Biochemist: The target is acylphosphatase: MLRLLILTTVANVLRVNSSTTVPITMALKAADFEVFGRVQGVFFRKYTKEQADKLGLRGWCKNTAQGTVLGHMQGPSDKVETMIHWLKTTGSPSSKIDKAEFRNQKDITEYTFENFSILRD

The starting antibody Fv, numbered sequentially along its heavy (H:) and light (L:) chains, is: VH: QVQLVQSGAEVKKPGASVKVSCKASGYDFLYSFLHWVRQAPGQGLEWMGRILPKYGYTKYAPRLQDRVTMTRDTSTSTVYMELSSLRSEDTAVYYCARQVPEGMGYWGQGTTVTVSS VL: DVVMTQSPLSLPVTLGQPASISCKSSQSLVNSGGRTQLNWFQQRPGQSPRRLIYWASNRASGVPDRFSGSGSGTDFTLKISRVEAEDVGVYYCMQSYDLPRTFGQGTRLEIK

Computed backbone of the complex, before any changes:
Amino acid sequence: MLRLLILTTVANVLRVNSSTTVPITMALKAADFEVFGRVQGVFFRKYTKEQADKLGLRGWCKNTAQGTVLGHMQGPSDKVETMIHWLKTTGSPSSKIDKAEFRNQKDITEYTFENFSILRD
Amino acid sequence: QVQLVQSGAEVKKPGASVKVSCKASGYDFLYSFLHWVRQAPGQGLEWMGRILPKYGYTKYAPRLQDRVTMTRDTSTSTVYMELSSLRSEDTAVYYCARQVPEGMGYWGQGTTVTVSS
Amino acid sequence: DVVMTQSPLSLPVTLGQPASISCKSSQSLVNSGGRTQLNWFQQRPGQSPRRLIYWASNRASGVPDRFSGSGSGTDFTLKISRVEAEDVGVYYCMQSYDLPRTFGQGTRLEIK
């Protein structure tokens, strides 16, 4: 029941800007994510960092005590959209993604992280 | 505009603890790492650790891990650094610094901690 | 830990002359995205450190163009093309590639 509202929020993030041109600097977007399923002990954080690095995204991810992968990403809106798709459909080779949730999606004016990091306790 | 305002100077005896505050303003406090760096008189800079305020995630320098604790109060946008079991070699200026994409871009004014018997 | 080694540790310079500071890391500072995680800071007497150079060669906002950084991998250089009186202080390199963050020992720049 509570999860249904989160899926509606994801749909709103995919709205394409109707402007005729996208500036060379590209609009920046941020999102929190949480990935559910068999996503710990399968190199999920390693592959998430590799994908984020390829896309030029910054932020972090970590394992939670609840067995999920939680994270935050920042980058150009098209690259954030690509990462959202990857987190929903692909993940690491040995993972099994049951669902991915996205929260706190917003436009941002600056990065606050210098890279994408794996956070460990 | 980004500001990091630290608490005032402290004088402590060996074996005591000190807790230094860093009040942040002018940026996204929750989603930016905040670092602590210290400098003993006449010496170089030593990184002590960092905290991510959103969740309180910390990482400490191994040399200090047993004695340092970093916490935050998200309602006041303040980070705290506590160093316990103080020794004379802990006499230093303690700085907080905000992580930006280009490194430690903004620094507090420093807090002098003097440990003397 | 990544060891950062600066030379020289003391650098007396005549006003108007160039200065050059070396910093070497015990391992490459190039991350998987190709970014070199090396920073330079200036600390004037009695002040907090101030960022000068990030990503090895980019000047921070408000830093005069007489300051330049170069290098890649493990060998880095900070240059001041013409030293001015306000440049007196201690200069530090720092790596942001790994934790713990580590600094060079510092180079004290003084006017002869």

All structures and binding effects here are predictions, not experimental findings.

Is H:Tyr55→Phe a good or bad idea for binding?

Structural biologist: A bad idea; predicted binding drops. This CDR-H2 tyrosine rests against target Trp60, and with phenylalanine the complex cannot be placed reliably. The hydroxyl may matter, though the contacts don't show why.

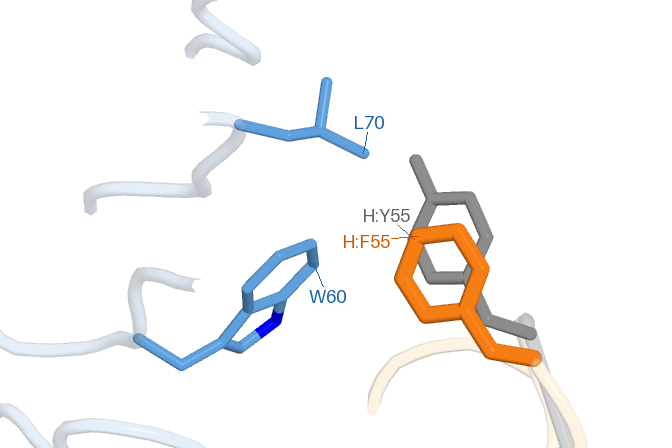
H:Tyr55→Phe near target Trp60 and Leu70, with the old side chain gray, the new one orange and target residues blue. Each close-up shows one of several predicted models, with close polar atoms joined by dashes; only those that persist from model to model count as bonds in the text.

Biochemist: Does H:Tyr31→Gln weaken or strengthen the association?

Structural biologist: It strengthens the modelled association and becomes the parent sequence. In CDR-H1, glutamine keeps tyrosine's packing against target His72 and Phe113 and the backbone hydrogen bond to Thr112, but hydrogen-bonds to Trp60 instead of Asp32. The flexible amide may fit better, even though H:Tyr57 loses its Trp60 contact.

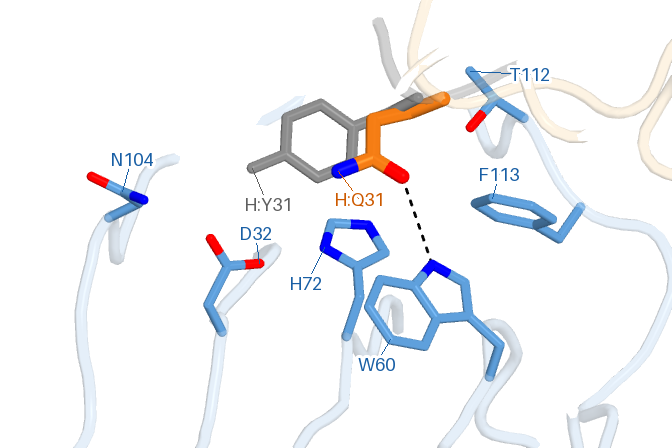
H:Tyr31→Gln among target Asp32, Trp60, His72, Thr112 and Phe113.

Biochemist: Sort H:Gln31→Thr + H:Leu52→Met: stronger binder, weaker binder or no change?

Structural biologist: A far weaker binder, as predicted. In the parent sequence, H:Gln31 and CDR-H2's H:Leu52 both engage target Trp60 and Phe113. This candidate has no dependable structure, and neither edit can be blamed alone.

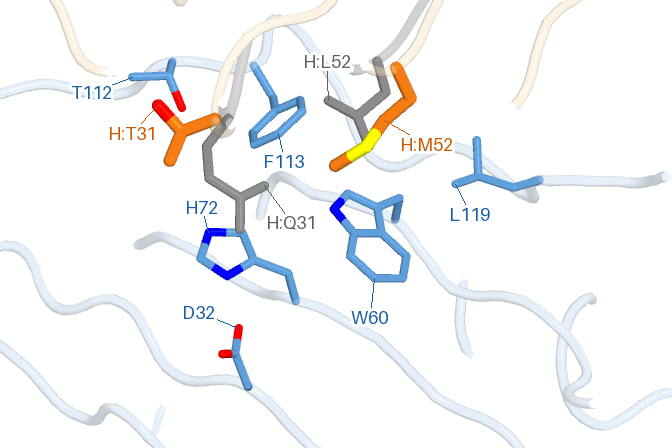
H:Gln31→Thr + H:Leu52→Met near target Trp60, His72 and Phe113.

Biochemist: Before I order H:Val100→Tyr, does it hurt binding?

Structural biologist: No, it's predicted to be essentially neutral, and isn't kept. This CDR-H3 valine only grazes target Phe113 and Glu114, whereas tyrosine lies against Tyr111, Thr112 and Phe113. However, H:Pro101 loses Tyr111, so the larger ring may mostly redistribute packing.

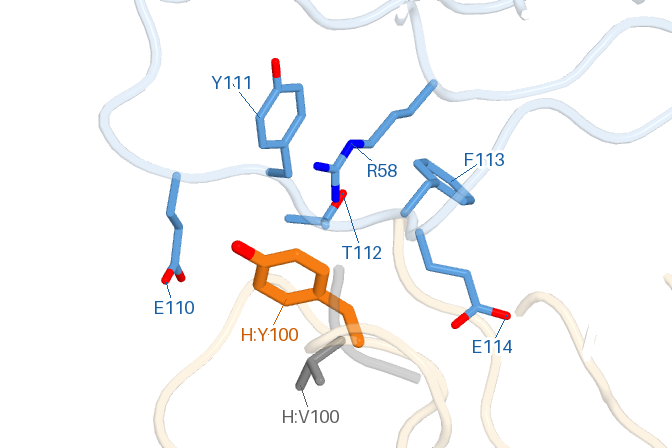
H:Val100→Tyr beside target Tyr111, Thr112, Phe113 and Glu114.

Biochemist: Label H:Gln31→Thr + H:Ser32→Ile as gain, loss or neutral.

Structural biologist: A large predicted loss, with no trustworthy bound arrangement. H:Ser32 originally brushes target Thr112 and Phe113. Isoleucine might crowd that loop, or threonine might fall short of Trp60. Both threonine candidates fare badly, but neither isolates that edit.

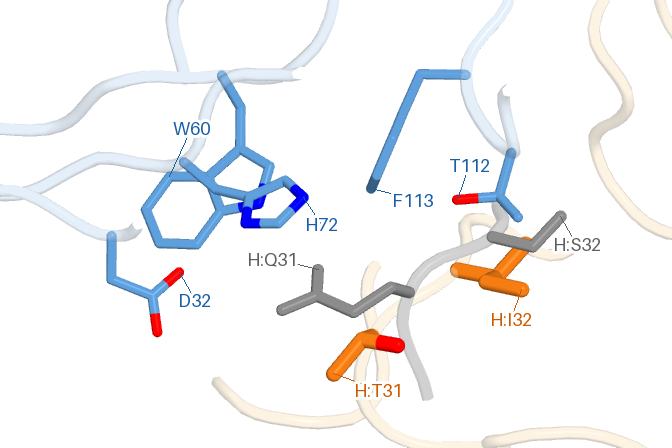
H:Gln31→Thr + H:Ser32→Ile near target Trp60, Thr112 and Phe113.

Biochemist: H:Lys54→Leu: good idea or bad?

Structural biologist: A very good idea; predicted affinity rises sharply, making this the parent sequence. The CDR-H2 lysine has no stable partner, and leucine merely skims target Trp60. Elsewhere, H:Val100 gains packing with Thr112, H:Pro101 trades Tyr111 for Glu114, and L:Asn31 meets Asp53, while H:Gln99 and H:Gly103 lose interactions with Glu114. An uncharged side chain may suit Trp60's surroundings, but so light a touch hardly explains the size of the gain.

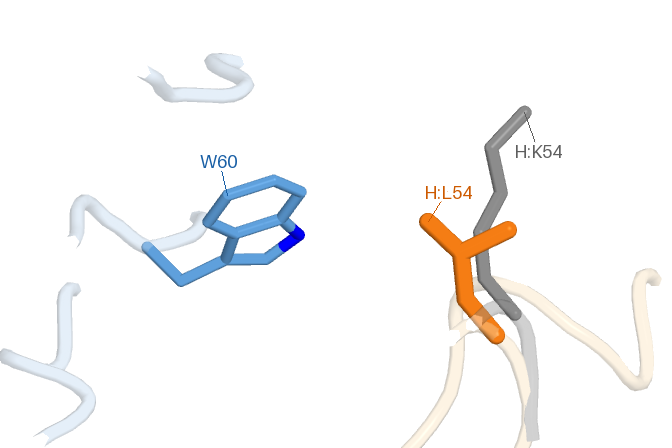
H:Lys54→Leu beside target Trp60.

Biochemist: Does L:Gly33→Arg + L:Gln37→Asp weaken or strengthen binding?

Structural biologist: It greatly weakens predicted binding. In CDR-L1, arginine forms a salt bridge with target Asp53, while aspartate loses glutamine's faint contact with Asn115. The binder shifts, separating H:Ser32 and H:Val100 from Thr112, and H:Phe33 from Leu119. Those losses may outweigh the bridge; either edit could be responsible.

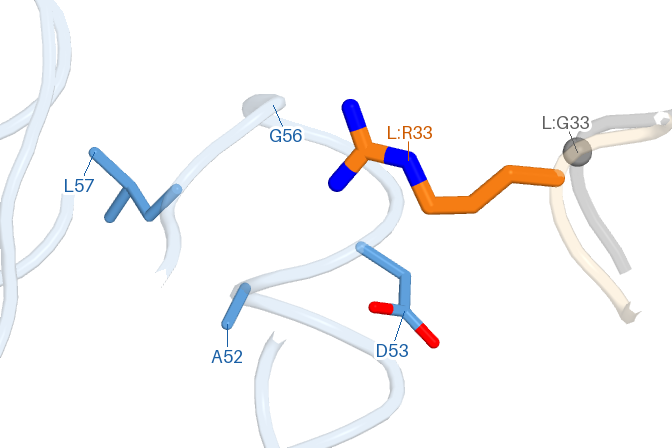
L:Gly33→Arg near target Ala52, Asp53 and Leu57, with the old binder overlaid on the new pose.

Biochemist: Which bin for H:Leu30→Thr: stronger, weaker or unchanged?

Structural biologist: Much weaker in the prediction. Neither residue at this CDR-H1 position holds a target contact, yet H:Glu102 loses its salt bridge to target Arg58, and CDR-H3 packing against Thr112 and Glu114 slips. Leucine may support the loops indirectly.

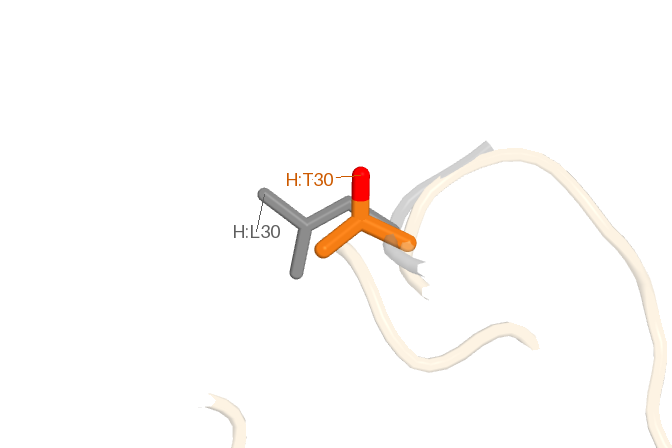
H:Leu30→Thr, with no target residue close enough to draw.

Biochemist: Before L:Asn31→Arg goes on the order sheet, does it hurt?

Structural biologist: Yes, predicted binding suffers badly. Asparagine in CDR-L1 sits against target Asp53; arginine gives that up and scarcely reaches Asn115. Heavy-chain contacts with Thr112 and Leu119 also break, though others form. The longer side chain may not fit here.

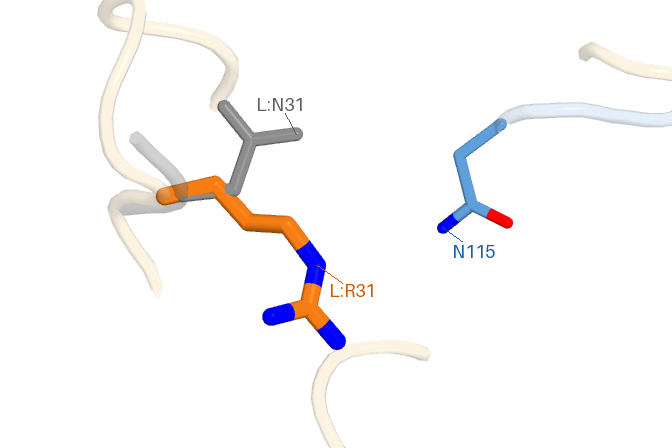
L:Asn31→Arg near target Asn115, with the old binder overlaid on the new pose.

Biochemist: Is L:Ser32→Asn a gain, a loss or neutral?

Structural biologist: A large computed loss. This CDR-L1 serine contacts target Glu50, while asparagine finds no lasting partner. H:Ser32 and H:Val100 also lose their hold on Thr112, which may matter more than the local change.

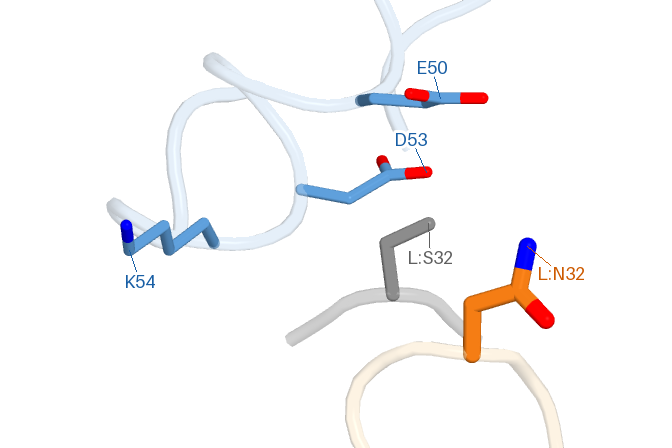
L:Ser32→Asn near target Glu50, Asp53 and Lys54.

Biochemist: Would H:Tyr55→Trp be a good or bad idea?

Structural biologist: Bad; expected affinity falls. Tryptophan keeps target Trp60 and adds Lys62 and Leu70, while L:Ser32 loses its packing with Glu50. The contacts don't readily explain the drop, but since phenylalanine also fares worse, tyrosine's combination of size and hydroxyl seems preferred.

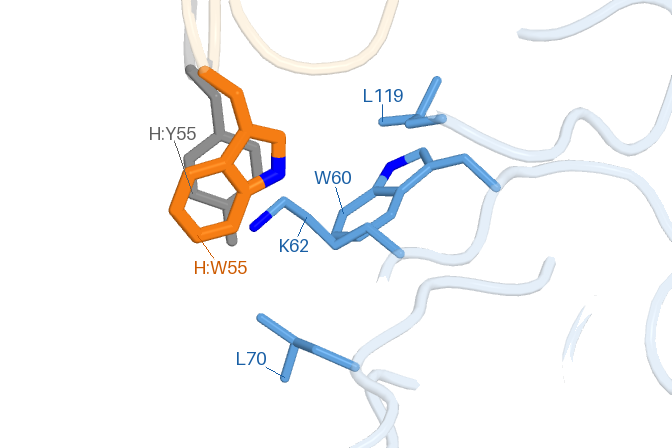
H:Tyr55→Trp among target Trp60, Lys62 and Leu70.

Biochemist: Does H:Phe33→Leu weaken or strengthen the association?

Structural biologist: It weakens the predicted association severely. The CDR-H1 ring nestles against target Phe113 and Leu119, and leucine yields no reliable complex. That hydrophobic patch probably needs the broader aromatic face.

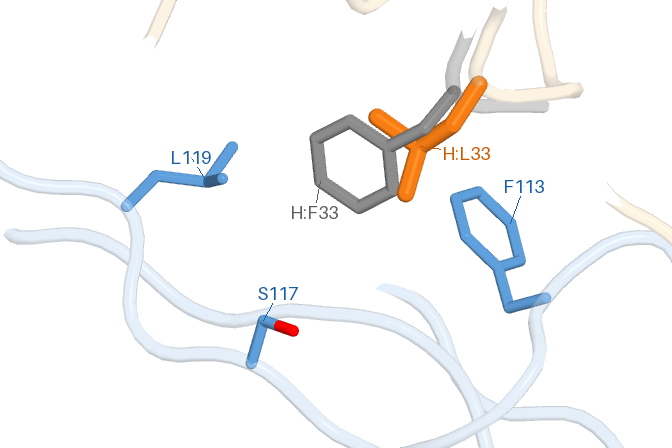
H:Phe33→Leu near target Phe113, Ser117 and Leu119.

Biochemist: Sort H:Gln99→Leu + L:Gln37→Tyr: stronger, weaker or no change?

Structural biologist: Stronger by prediction, and both edits enter the parent sequence. In CDR-H3, leucine grazes target Glu114 just as glutamine does. Tyrosine turns a glancing contact with Asn115 into packing, and H:Val100 gains Phe113, while L:Ser32 eases off Glu50. The ring plausibly fills space beside the target loop, but neither edit is isolated.

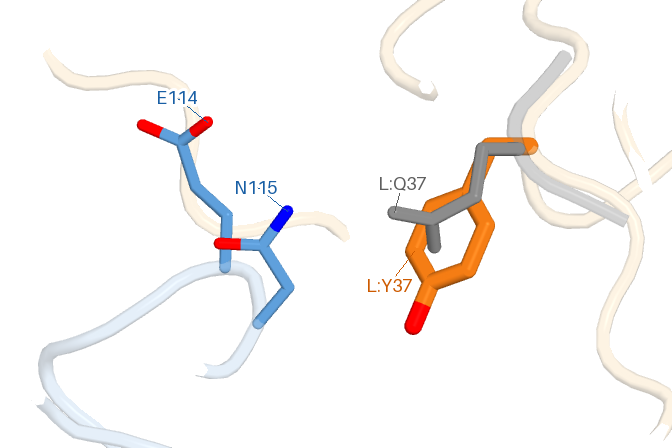
L:Gln37→Tyr beside target Glu114 and Asn115.

Biochemist: If I order H:Tyr57→Lys, does binding suffer?

Structural biologist: No, it's modelled as about neutral, so the parent sequence stays. This CDR-H2 tyrosine lies against target Lys62 and Leu119 and hydrogen-bonds to Asp121. Lysine replaces all that with a salt bridge to Asp121, apparently an even trade.

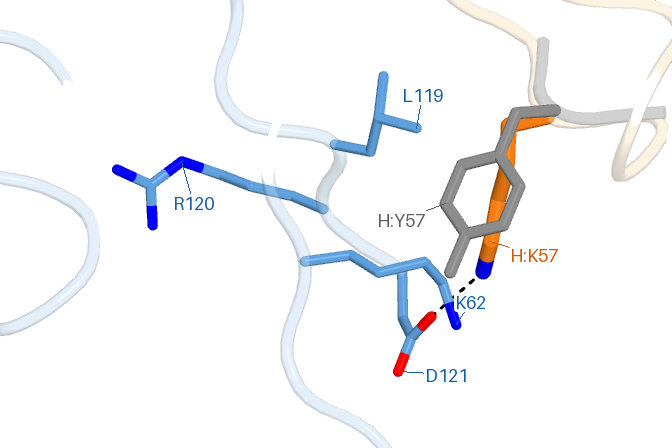
H:Tyr57→Lys near target Lys62, Leu119 and Asp121.

Biochemist: How would you label L:Ser32→Glu: gain, loss or neutral?

Structural biologist: Neutral in the prediction, and not kept. Serine now only brushes the target's helical Glu50, Asp53 and Lys54. Glutamate packs against Glu50 but brings like charges together, so the effects may cancel.

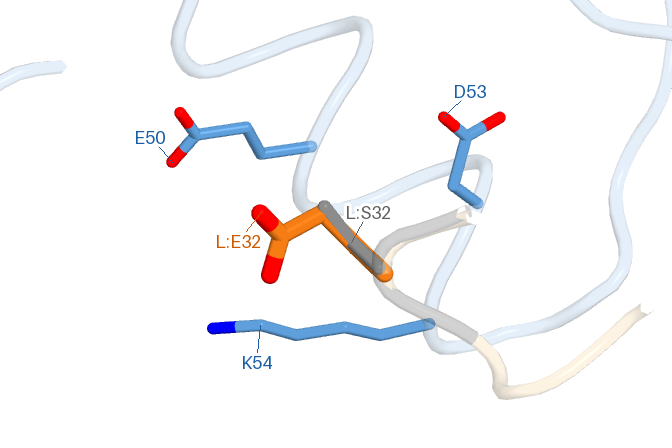
L:Ser32→Glu near target Glu50, Asp53 and Lys54.

Biochemist: L:Arg101→Ser: good idea or bad?

Structural biologist: Neither, really. Predicted binding holds steady, and arginine stays. Serine forfeits the CDR-L3 salt bridge to target Glu114, but L:Tyr37 gains packing there, which may compensate.

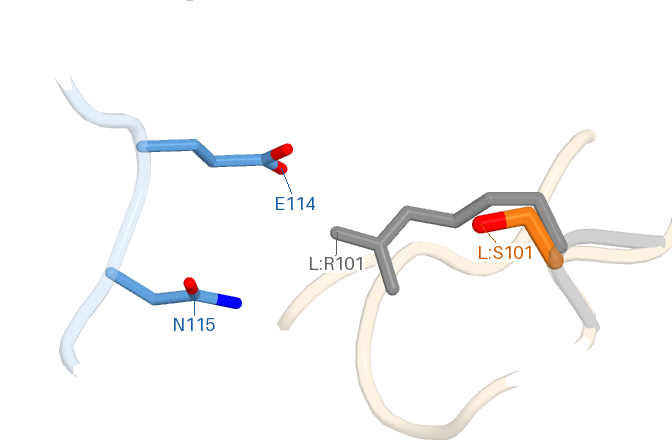
L:Arg101→Ser near target Glu114 and Asn115.

Biochemist: Does L:Ser32→Phe + L:Pro100→Val weaken or strengthen binding?

Structural biologist: It's predicted to do neither, and isn't carried forward. Phenylalanine turns serine's light touches into packing with target Glu50 and Lys54, while L:100 in CDR-L3 has no steady partner either way. CDR-H2 gains contacts, but H:Phe33 loses Leu119, perhaps offsetting them.

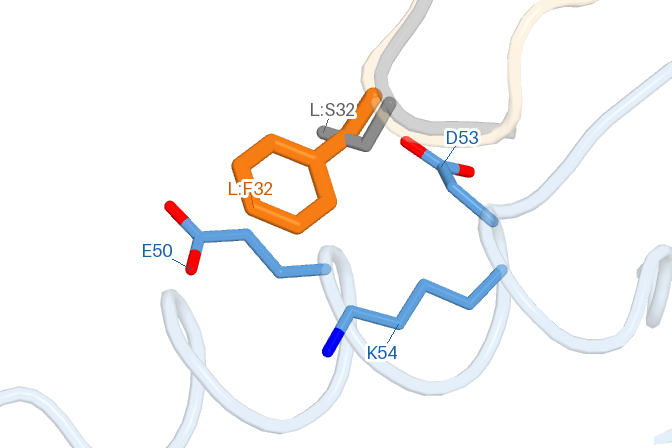
L:Ser32→Phe near target Glu50, Asp53 and Lys54.

Biochemist: Which design comes out best overall?

Structural biologist: The one carrying H:Tyr31→Gln + H:Lys54→Leu + H:Gln99→Leu + L:Gln37→Tyr. It has a confidently modelled interface and is predicted to bind far better than the start.

Its sequence is: VH: QVQLVQSGAEVKKPGASVKVSCKASGYDFLQSFLHWVRQAPGQGLEWMGRILPLYGYTKYAPRLQDRVTMTRDTSTSTVYMELSSLRSEDTAVYYCARLVPEGMGYWGQGTTVTVSS VL: DVVMTQSPLSLPVTLGQPASISCKSSQSLVNSGGRTYLNWFQQRPGQSPRRLIYWASNRASGVPDRFSGSGSGTDFTLKISRVEAEDVGVYYCMQSYDLPRTFGQGTRLEIK

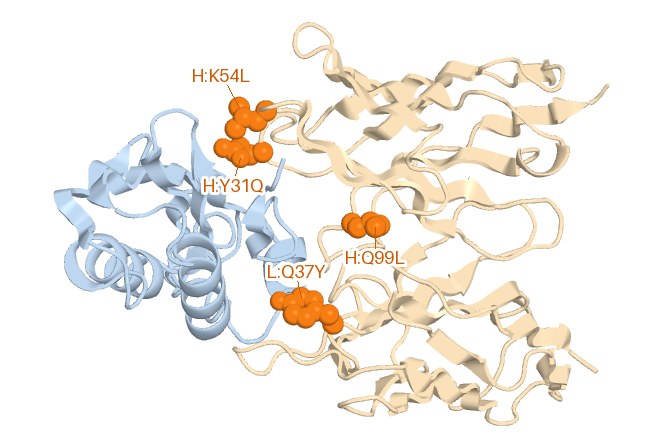
The final complex, with the target pale blue, the binder pale orange and the side chains that differ from the start as orange spheres.

Biochemist: What does this target want from a binder?

Structural biologist: The predictions favor a close fit around target Trp60, His72 and the stretch from Glu110 to Asp121. That means glutamine at H:31 hydrogen-bonding to Trp60 and His72, an aromatic H:Phe33 against Phe113 and Leu119, and H:Leu52 and H:Tyr55 against Trp60, with leucine rather than lysine at H:54. They also favor H:Leu99 and L:Tyr37 as a pair, a compact L:Asn31 beside Asp53, and keeping H:Ser32 and H:Val100 on Thr112, where lost contacts accompany several large drops.

Salt bridges join H:Arg98 to target Glu110 and H:Glu102 to Arg58, though neither is tested directly. L:Arg101's bridge appears dispensable, and H:57 accepts lysine. L:32 tolerates glutamate, or phenylalanine alongside L:Val100, although asparagine fares badly in an earlier parent sequence.

The predictions argue against shrinking H:Phe33, swapping H:Tyr55 for another aromatic, putting arginine at L:31, or making H:Leu30 polar just because it lacks a target contact. They give little reason to add a contact at the cost of the heavy chain's existing fit.